Antibody Fv design against the CXXX repeat peptide modification system protein of Clostridium senegalense

Target sequence, possibly a single domain of the protein: MKVMGYIDTYEKNKILVIYEKMLALKELSYSVEDYVDNKEEKNSLIKSIKLDFSNEEINYEKNWNELIKKYNWKIDSSENLILNFNDNTVLIKE

Starting Fv: VH: EVQLLESGGDLIQPGGSLRLSCAASGVTLSDYYMSWVRQAPGKGLEWVSIIGIYSRTSYADSVKGRFTISRDNSKNTLYLQMHSLRAEDTAVYYCARLNSDGSMDVWGKGTTVTVSS VL: DIVMTQSPSFLSASVGDRVTITCRASQGNILFTAWYQQKPGKAPKLLIQADDTLASGVPSRFSGSGSGTEFTLTISSLQPEDFATYYCQQYGFRTITFGQGTKVEIK

Co-folded model of the target and the binder:
Amino acid sequence: MKVMGYIDTYEKNKILVIYEKMLALKELSYSVEDYVDNKEEKNSLIKSIKLDFSNEEINYEKNWNELIKKYNWKIDSSENLILNFNDNTVLIKE
Amino acid sequence: EVQLLESGGDLIQPGGSLRLSCAASGVTLSDYYMSWVRQAPGKGLEWVSIIGIYSRTSYADSVKGRFTISRDNSKNTLYLQMHSLRAEDTAVYYCARLNSDGSMDVWGKGTTVTVSS
Amino acid sequence: DIVMTQSPSFLSASVGDRVTITCRASQGNILFTAWYQQKPGKAPKLLIQADDTLASGVPSRFSGSGSGTEFTLTISSLQPEDFATYYCQQYGFRTITFGQGTKVEIK
């Protein structure tokens, strides 16, 4: 892994909130699968959760693109960027 | 009328390189996720790569490290840069526009890549 | 990687028959599925999106259903123009995978 740089706490928190929302939506889908018995209600809730997750993925991409532009990082693929939430380090998986 | 038109397919030797293009009309490519999908002769569809609205990219394991998806918003054109081509890369290559649910509602006609000695 | 397995691989049926094609995912973390029709020498055509939503301009005899790891495409009354190969597709949080295809022939 190669260090690309560091971001400030405000920038880290924006990414972290989105990441935490995505994790919460995954956990909610497991709860709906396990505890909702009515098939029609279950399917409707799961579809809604999937749509919300898809929208948060787009928001995640948007925030990463803003950081790439701000810090002028030269990268071939953004899928390889990783944020360490503990120390605000941005890494690239080579 | 939304249209996608692929080009750049050719006959090439193993280890060679090609760049495929997908020109779009009637749509702004940067508003959509875009994908490359290939189909070997007599075989099924195989997903190759996707590029998101904010340029997040992902690749099938079979092409990772060899292929690069990109787009030029000023030319409204999607690209697939291919390196280290192998016989198993022989296929018709389609570009496709994605809906937010990942379904591909607009496809090009395809461009043929043949990798042969 | 999620593998999508279609069943059957080949199907022969008469005009008017009800046809069901099944697609099974190797894992349950699929976001959405879609179904495509492809005729020889043509690009695929979207039939069903978001698991069960009929795509624009597609005849109502086509329907999709399923959840979790099992999904189906149903043709309620097979027509002569439905001779084609059908593919399922998954869209996950990270990747796209197609099934291997089901070729439908009309007797």
């Amino acid at each position: 892994m190669k260090v690309m740089g560091y971001i400030d706490t405000y920038e880290k928190n924006k990414i972290l909130v989105i990441y935490e929302k995505m994790l919460a939506l995954k956990e909610l889908s497991y709860s709906v699968e396990d505890y909702v018995d009515n098939k029609e209600e279950k399917n409707s809730l799961i579809k809604s959760i999937k749509l919300d997750f898809s929208n948060e993925e787009i928001n995640y991409e948007k925030n990463w693109n803003e950081l790439i532009k701000k810090y002028n990082w030269k990268i071939d693929s953004s899928e390889n960027l990783i944020l360490n939430f503990n120390d605000n380090t941005v890494l690239i998986k080579e | 009328e939304v249209q996608l038109l692929e080009s750049g397919g050719d006959l090439i030797q193993p280890g060679g390189s090609l760049r495929l293009s997908c020109a779009a009309s009637g749509v702004t490519l940067s508003d959509y996720y875009m994908s490359w999908v290939r189909q070997a002769p007599g075989k099924g569809l195989e997903w190759v790569s996707i590029i998101g609205i904010y340029s997040r990219t992902s690749y099938a394991d079979s092409v990772k490290g060899r292929f690069t998806i990109s787009r030029d918003n000023s030319k409204n054109t999607l690209y697939l840069q291919m390196h280290s081509l192998r016989a198993e890369d022989t296929a018709v290559y389609y570009c496709a526009r994605l809906n937010s649910d990942g379904s591909m509602d607009v496809w090009g006609k395809g461009t043929t890549v043949t990798v042969s000695s | 990687d999620i593998v999508m397995t279609q069943s059957p691989s080949f199907l022969s049926a008469s005009v008017g028959d009800r046809v069901t094609i099944t697609c099974r995912a190797s894992q349950g973390n699929i976001l959405f599925t879609a179904w495509y029709q492809q005729k020889p020498g043509k690009a695929p055509k979207l039939l069903i999106q978001a698991d069960d939503t009929l795509a624009s301009g597609v005849p109502s005899r086509f329907s999709g259903s399923g959840s979790g790891t099992e999904f189906t495409l149903t043709i309620s009354s097979l027509q002569p123009e439905d001779f084609a190969t059908y593919y399922c597709q998954q869209y996950g949080f990270r990747t796209i995978t197609f099934g291997q295809g089901t070729k439908v022939e009309i007797k």

The site was mostly helical, with charged residues such as K47, K50, E57 and E61 among hydrophobic ones such as L51, F53 and I58, and it extended to a loop at D76 and S77. Target residues carry no prefix, while H: and L: mark the antibody's heavy and light chains, each numbered sequentially. All structures and outcomes came from computation, and none was measured. The starting Fv, which was the first parent sequence, could not be placed reliably on the target.

Round 1. H:Y54F removed a hydroxyl from a CDR-H2 tyrosine whose contacts were unknown. The swap was predicted to diminish binding. The hydroxyl may have been useful, but there was no dependable complex to show how.

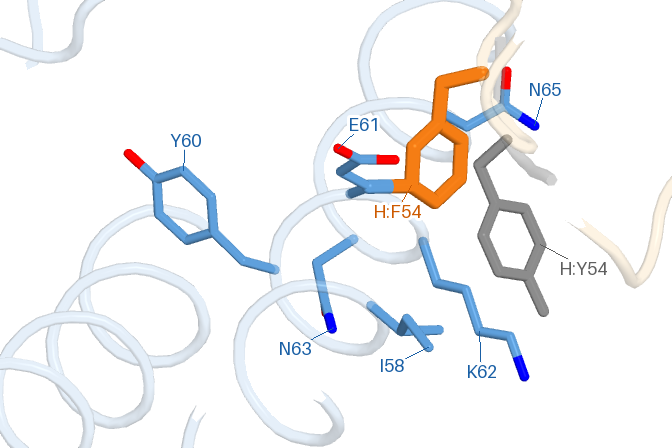
H:Y54F is shown near E61, K62 and N65, with the old side chain gray, the new one orange and target residues blue. The close-ups each come from a single predicted structure, whose polar contacts are dashed; the description keeps to bonds found in a majority of the models.

Round 2. L:T53R put a long, positive side chain in CDR-L2, where threonine had no established partner. The calculation disfavored it. Placement stayed uncertain, leaving the result unexplained.

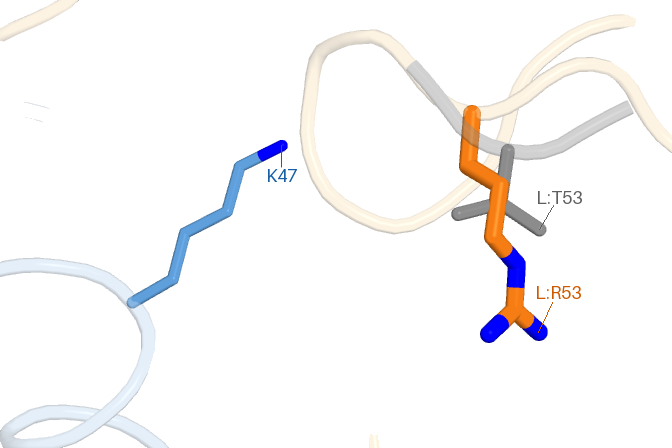
L:T53R is shown with target K47.

Round 3. H:Y54E and H:S55R set opposite charges side by side in CDR-H2, again with no known contacts to replace. Together they were predicted to be damaging. No reliable binding mode emerged, and the effects of the two swaps could not be separated.

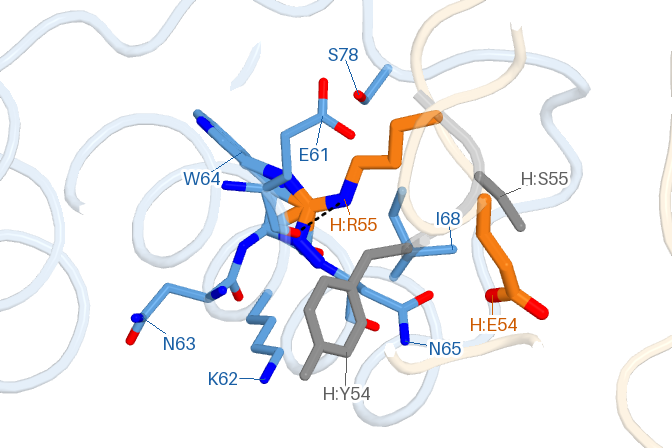
H:Y54E and H:S55R appear near E61, K62, W64 and N65.

Round 4. H:I53M in CDR-H2 was combined with L:F32Y in CDR-L1; neither original residue had a defined partner. Predicted binding fell. The Fv remained poorly located, so no contact accounted for the loss.

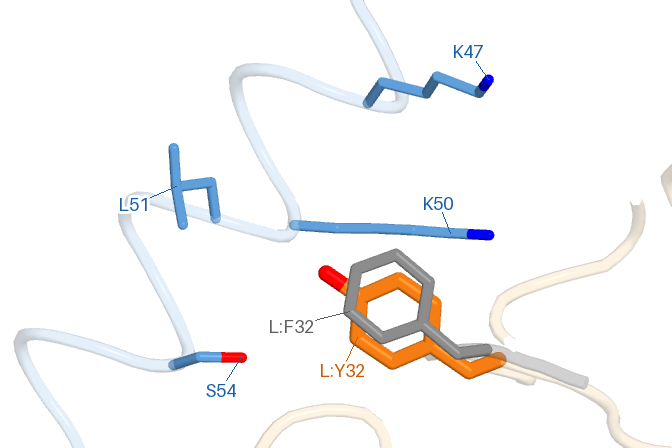
L:F32Y is drawn with K47, K50, L51 and S54.

Round 5. L:I30D exchanged a hydrophobic CDR-L1 residue of unknown role for an acid. It was predicted to be tolerated, with no clear gain, and was not kept. With both complexes uncertain, this said little about the position.

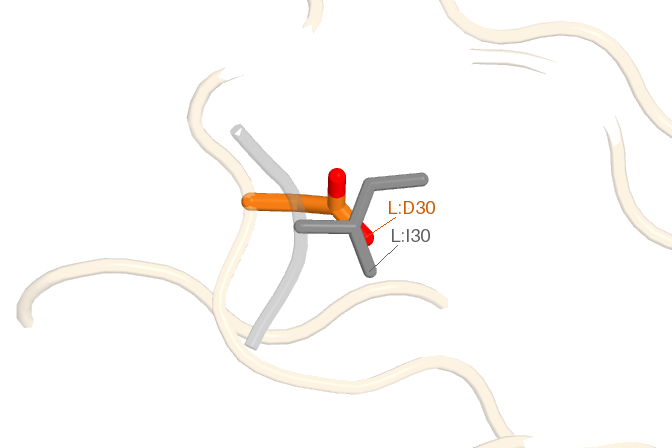
L:I30D is shown with no target residue near enough to draw.

Round 6. L:F32Y was tried alone, adding a hydroxyl to a ring whose contacts were still undefined. The swap was disfavored by the calculation. It gave no trustworthy structure, but it suggested that the tyrosine contributed to the loss in round 4.

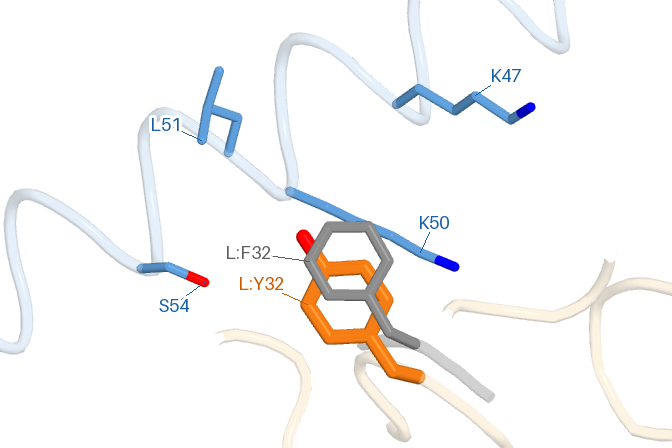
The single swap L:F32Y appears beside K47, K50, L51 and S54.

Round 7. H:Y33K in CDR-H1 and L:F32W in CDR-L1 replaced two aromatic residues that had no assigned contacts. The pair was predicted to boost binding greatly, and this design became the parent sequence. The Fv now took a definite position: H:K33 formed a salt bridge with E57, while L:W32 lay against K47, K50 and L51 and hydrogen-bonded to S54. An indole can cover leucine and the aliphatic stems of lysines while also donating a hydrogen bond, which probably suited this patch. Neither swap was made alone, so the gain belonged to the pair.

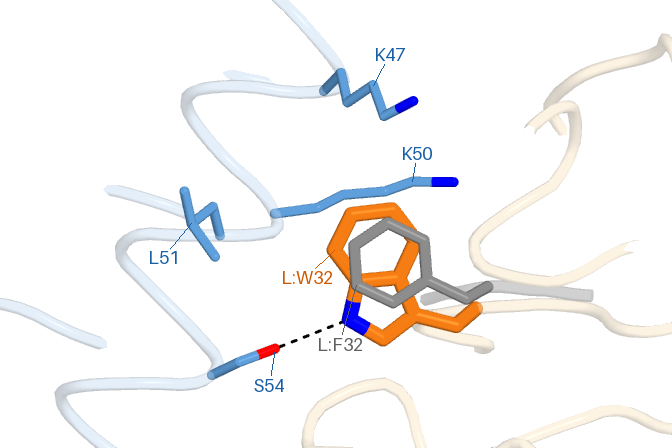
L:F32W is shown among K47, K50, L51 and S54.

Round 8. H:T57E altered a CDR-H2 threonine that rested on S77 and hydrogen-bonded to it. Predicted binding was essentially unchanged, and the parent sequence stood. Glutamate still touched S77 but lacked the hydrogen bonds. The Fv shifted, losing CDR-H2 contacts with E61 and E79 while L:I30 reached K26 and F53, so gains and losses may have cancelled.

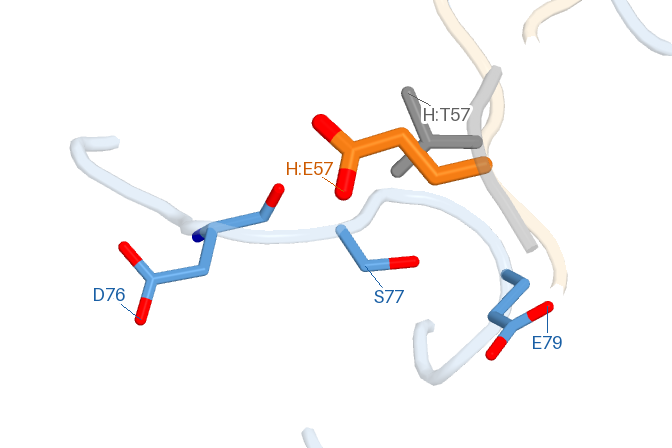
H:T57E is drawn with D76, S77 and E79.

Round 9. H:S100D placed an acid in CDR-H3, where serine only grazed S54. The calculation was indifferent, and serine was retained. Aspartate made only marginal contact with S54 and I58, as expected of a position at the rim of the interface.

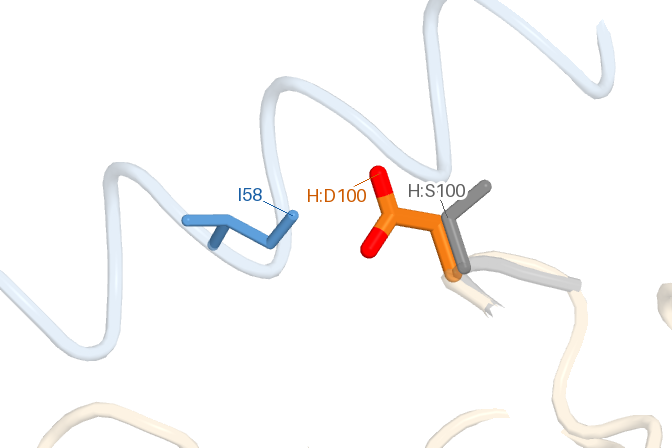
H:S100D appears next to I58.

Round 10. L:W32D replaced the tryptophan that covered K47, K50 and L51 and bonded to S54. This was predicted to be damaging. Aspartate formed a salt bridge with K50, but the ring's contacts disappeared, as did the packing of L:L31 against K50 and F53 and the bond from L:Y91 to E57. The charge pair and some new contacts elsewhere apparently could not repay the lost surface.

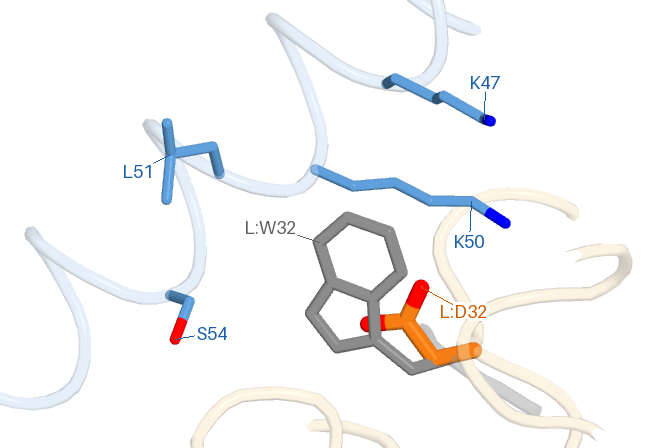
L:W32D is shown with K47, K50, L51 and S54.

Round 11. H:Y54L changed a tyrosine that lay across I58, E61, K62 and N65 and made a backbone hydrogen bond with E61. The calculation strongly disfavored it. The Fv could no longer be placed with confidence, suggesting that leucine could not span the surface covered by the flat ring. Phenylalanine had also fallen short in the starting Fv, so the hydroxyl may have mattered too.

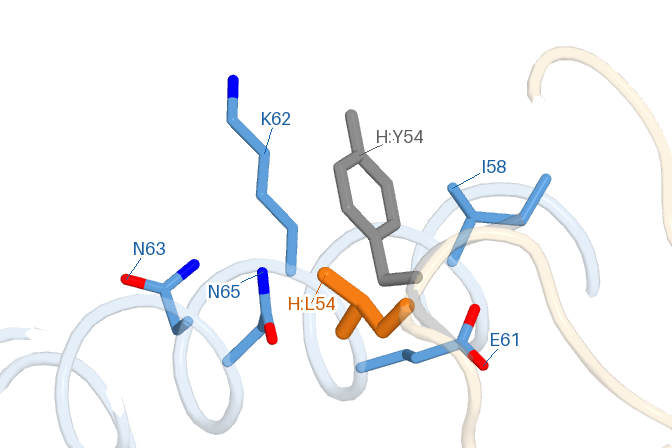
H:Y54L is overlaid on the parent's pose, near I58, E61, K62 and N65.

Round 12. H:I53A shortened the neighboring isoleucine, which only brushed E61. Binding was predicted to diminish. Alanine kept that faint contact, but H:R56 came away from E79. The branched side chain may have supported the shape of CDR-H2, an idea compatible with round 4, although methionine was never tested alone.

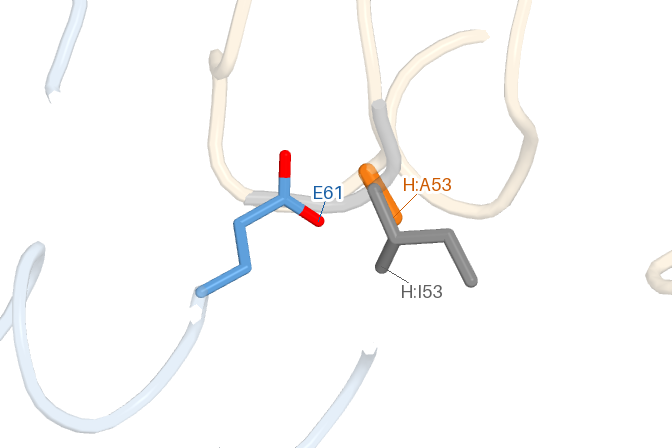
H:I53A is drawn beside E61.

Round 13. L:L31G removed a CDR-L1 side chain that touched K50, F53 and S54, at a position with a backbone hydrogen bond to K50. The swap was predicted to be advantageous and entered the parent sequence. Glycine kept the backbone bond as the Fv shifted, bringing L:I30 against L25 and K26 and letting H:T57 bond to the S78 backbone. Some CDR-H2 contacts with E61 and E79 were lost. Less bulk or more backbone freedom probably let CDR-L1 settle better.

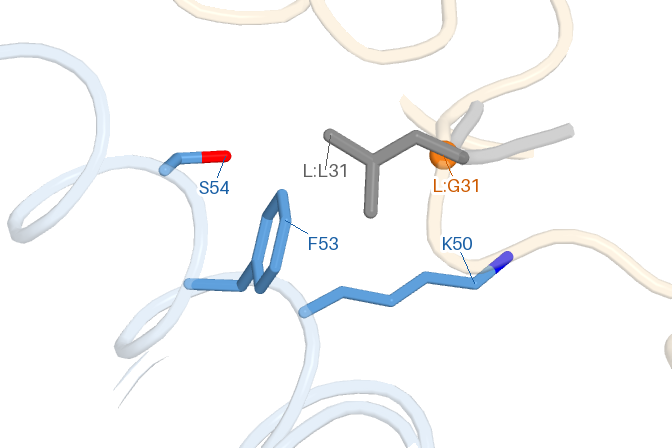
L:L31G appears with K50, F53 and S54.

Round 14. L:D52Q neutralized a CDR-L2 aspartate that formed a salt bridge with K47. The calculation favored the change, which was carried forward. Glutamine merely skimmed N43, while H:R56 gave up packing against E61 to lie on S77 and bond to the backbones of D76 and S77. Exposed salt bridges often contribute little, but the local contacts did not explain the gain.

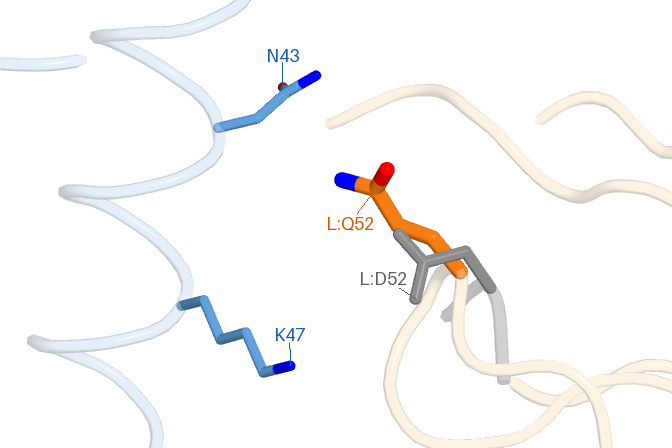
L:D52Q is shown with N43 and K47.

Round 15. L:G31R put arginine in place of the glycine whose backbone bonded to K50. It was predicted to diminish binding sharply. No reliable complex remained, perhaps because a long, positive side chain crowded the helix or was repelled by K50.

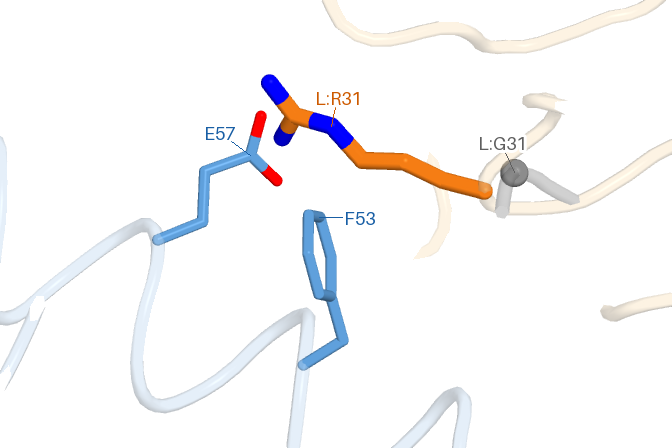
L:G31R is superimposed on the parent's pose, with F53 and E57.

Round 16. L:R94F replaced a CDR-L3 arginine that made a salt bridge with E61 and a hydrogen bond to N80. Predicted to boost binding, it joined the parent sequence. The ring lay against E57 and E61, and H:I53, H:Y54 and H:S55 gained backbone hydrogen bonds with E61, while H:R56 left D76 and S77. Removing the arginine may have freed E61 to engage CDR-H2.

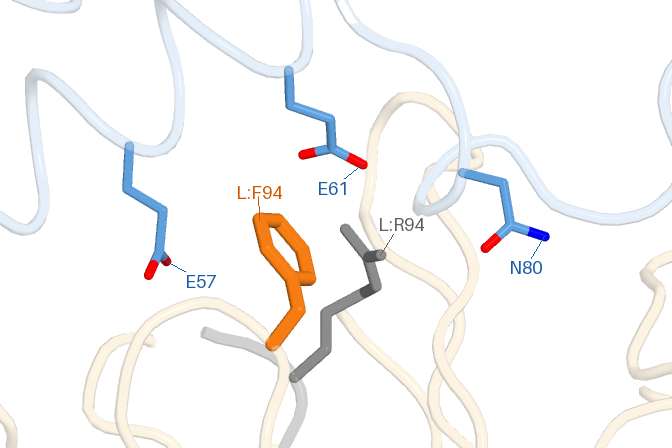
L:R94F is drawn with E57, E61 and N80.

Round 17. L:G31K introduced lysine at the CDR-L1 glycine, which was still bonded to K50 through its backbone. The swap was predicted to be severely damaging. That bond survived, but framework residues L:S67 and L:G68 lost their hydrogen bonds to E33. Since leucine, arginine and lysine all trailed glycine, bulk or backbone geometry was the likely common problem, possibly compounded by positive charge.

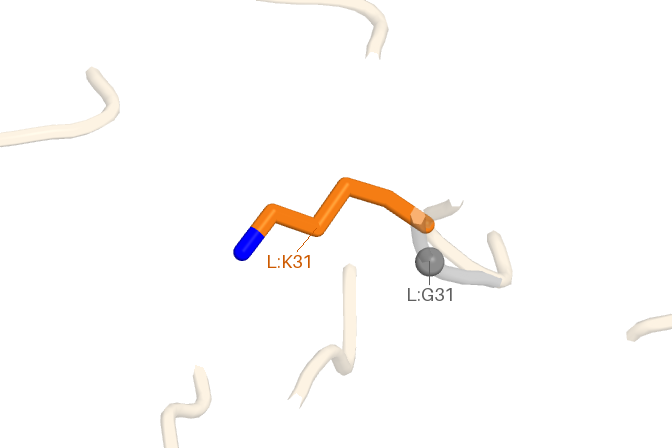
L:G31K is shown with no target residue within drawing range.

The best design came from round 16 and carried H:Y33K, L:L31G, L:F32W, L:D52Q and L:R94F. Its interface was modelled with confidence, and it was predicted to bind far better than the starting Fv.

Final Fv: VH: EVQLLESGGDLIQPGGSLRLSCAASGVTLSDYKMSWVRQAPGKGLEWVSIIGIYSRTSYADSVKGRFTISRDNSKNTLYLQMHSLRAEDTAVYYCARLNSDGSMDVWGKGTTVTVSS VL: DIVMTQSPSFLSASVGDRVTITCRASQGNIGWTAWYQQKPGKAPKLLIQADQTLASGVPSRFSGSGSGTEFTLTISSLQPEDFATYYCQQYGFFTITFGQGTKVEIK

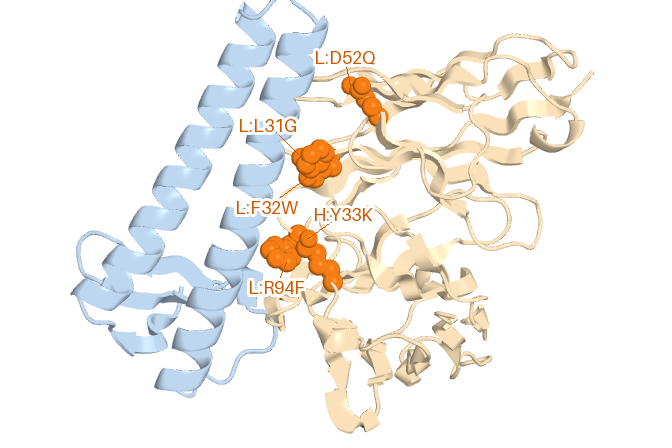
The final complex is shown with the target pale blue, the Fv pale orange and side chains that differ from the start as orange spheres.

The predictions favored aromatic side chains along the helical surface from K47 to N65: tryptophan at L:32 over K47, K50 and L51, phenylalanine at L:94 against E57 and E61, and tyrosine at H:54 across I58, E61, K62 and N65. In the preferred model, E57 was held by lysine at H:33 together with L:Y91 and L:F93, and E61 by backbone hydrogen bonds with CDR-H2, where isoleucine was preferred at H:53. L:D51 paired with K50, and L:I30 covered L25, K26 and F53. Framework bonds to E33 and CDR-H2 contacts with S77 through E79 completed the interface, though several of these supporting positions were never varied.

The calculation favored glycine at L:31 and disfavored long side chains there, especially positive ones, as well as non-aromatic replacements at H:54 and L:32. Charge pairing alone was a poor guide: a salt bridge gained at L:32 accompanied weaker predicted binding, whereas neutral residues at L:52 and L:94 were favored even though each gave one up.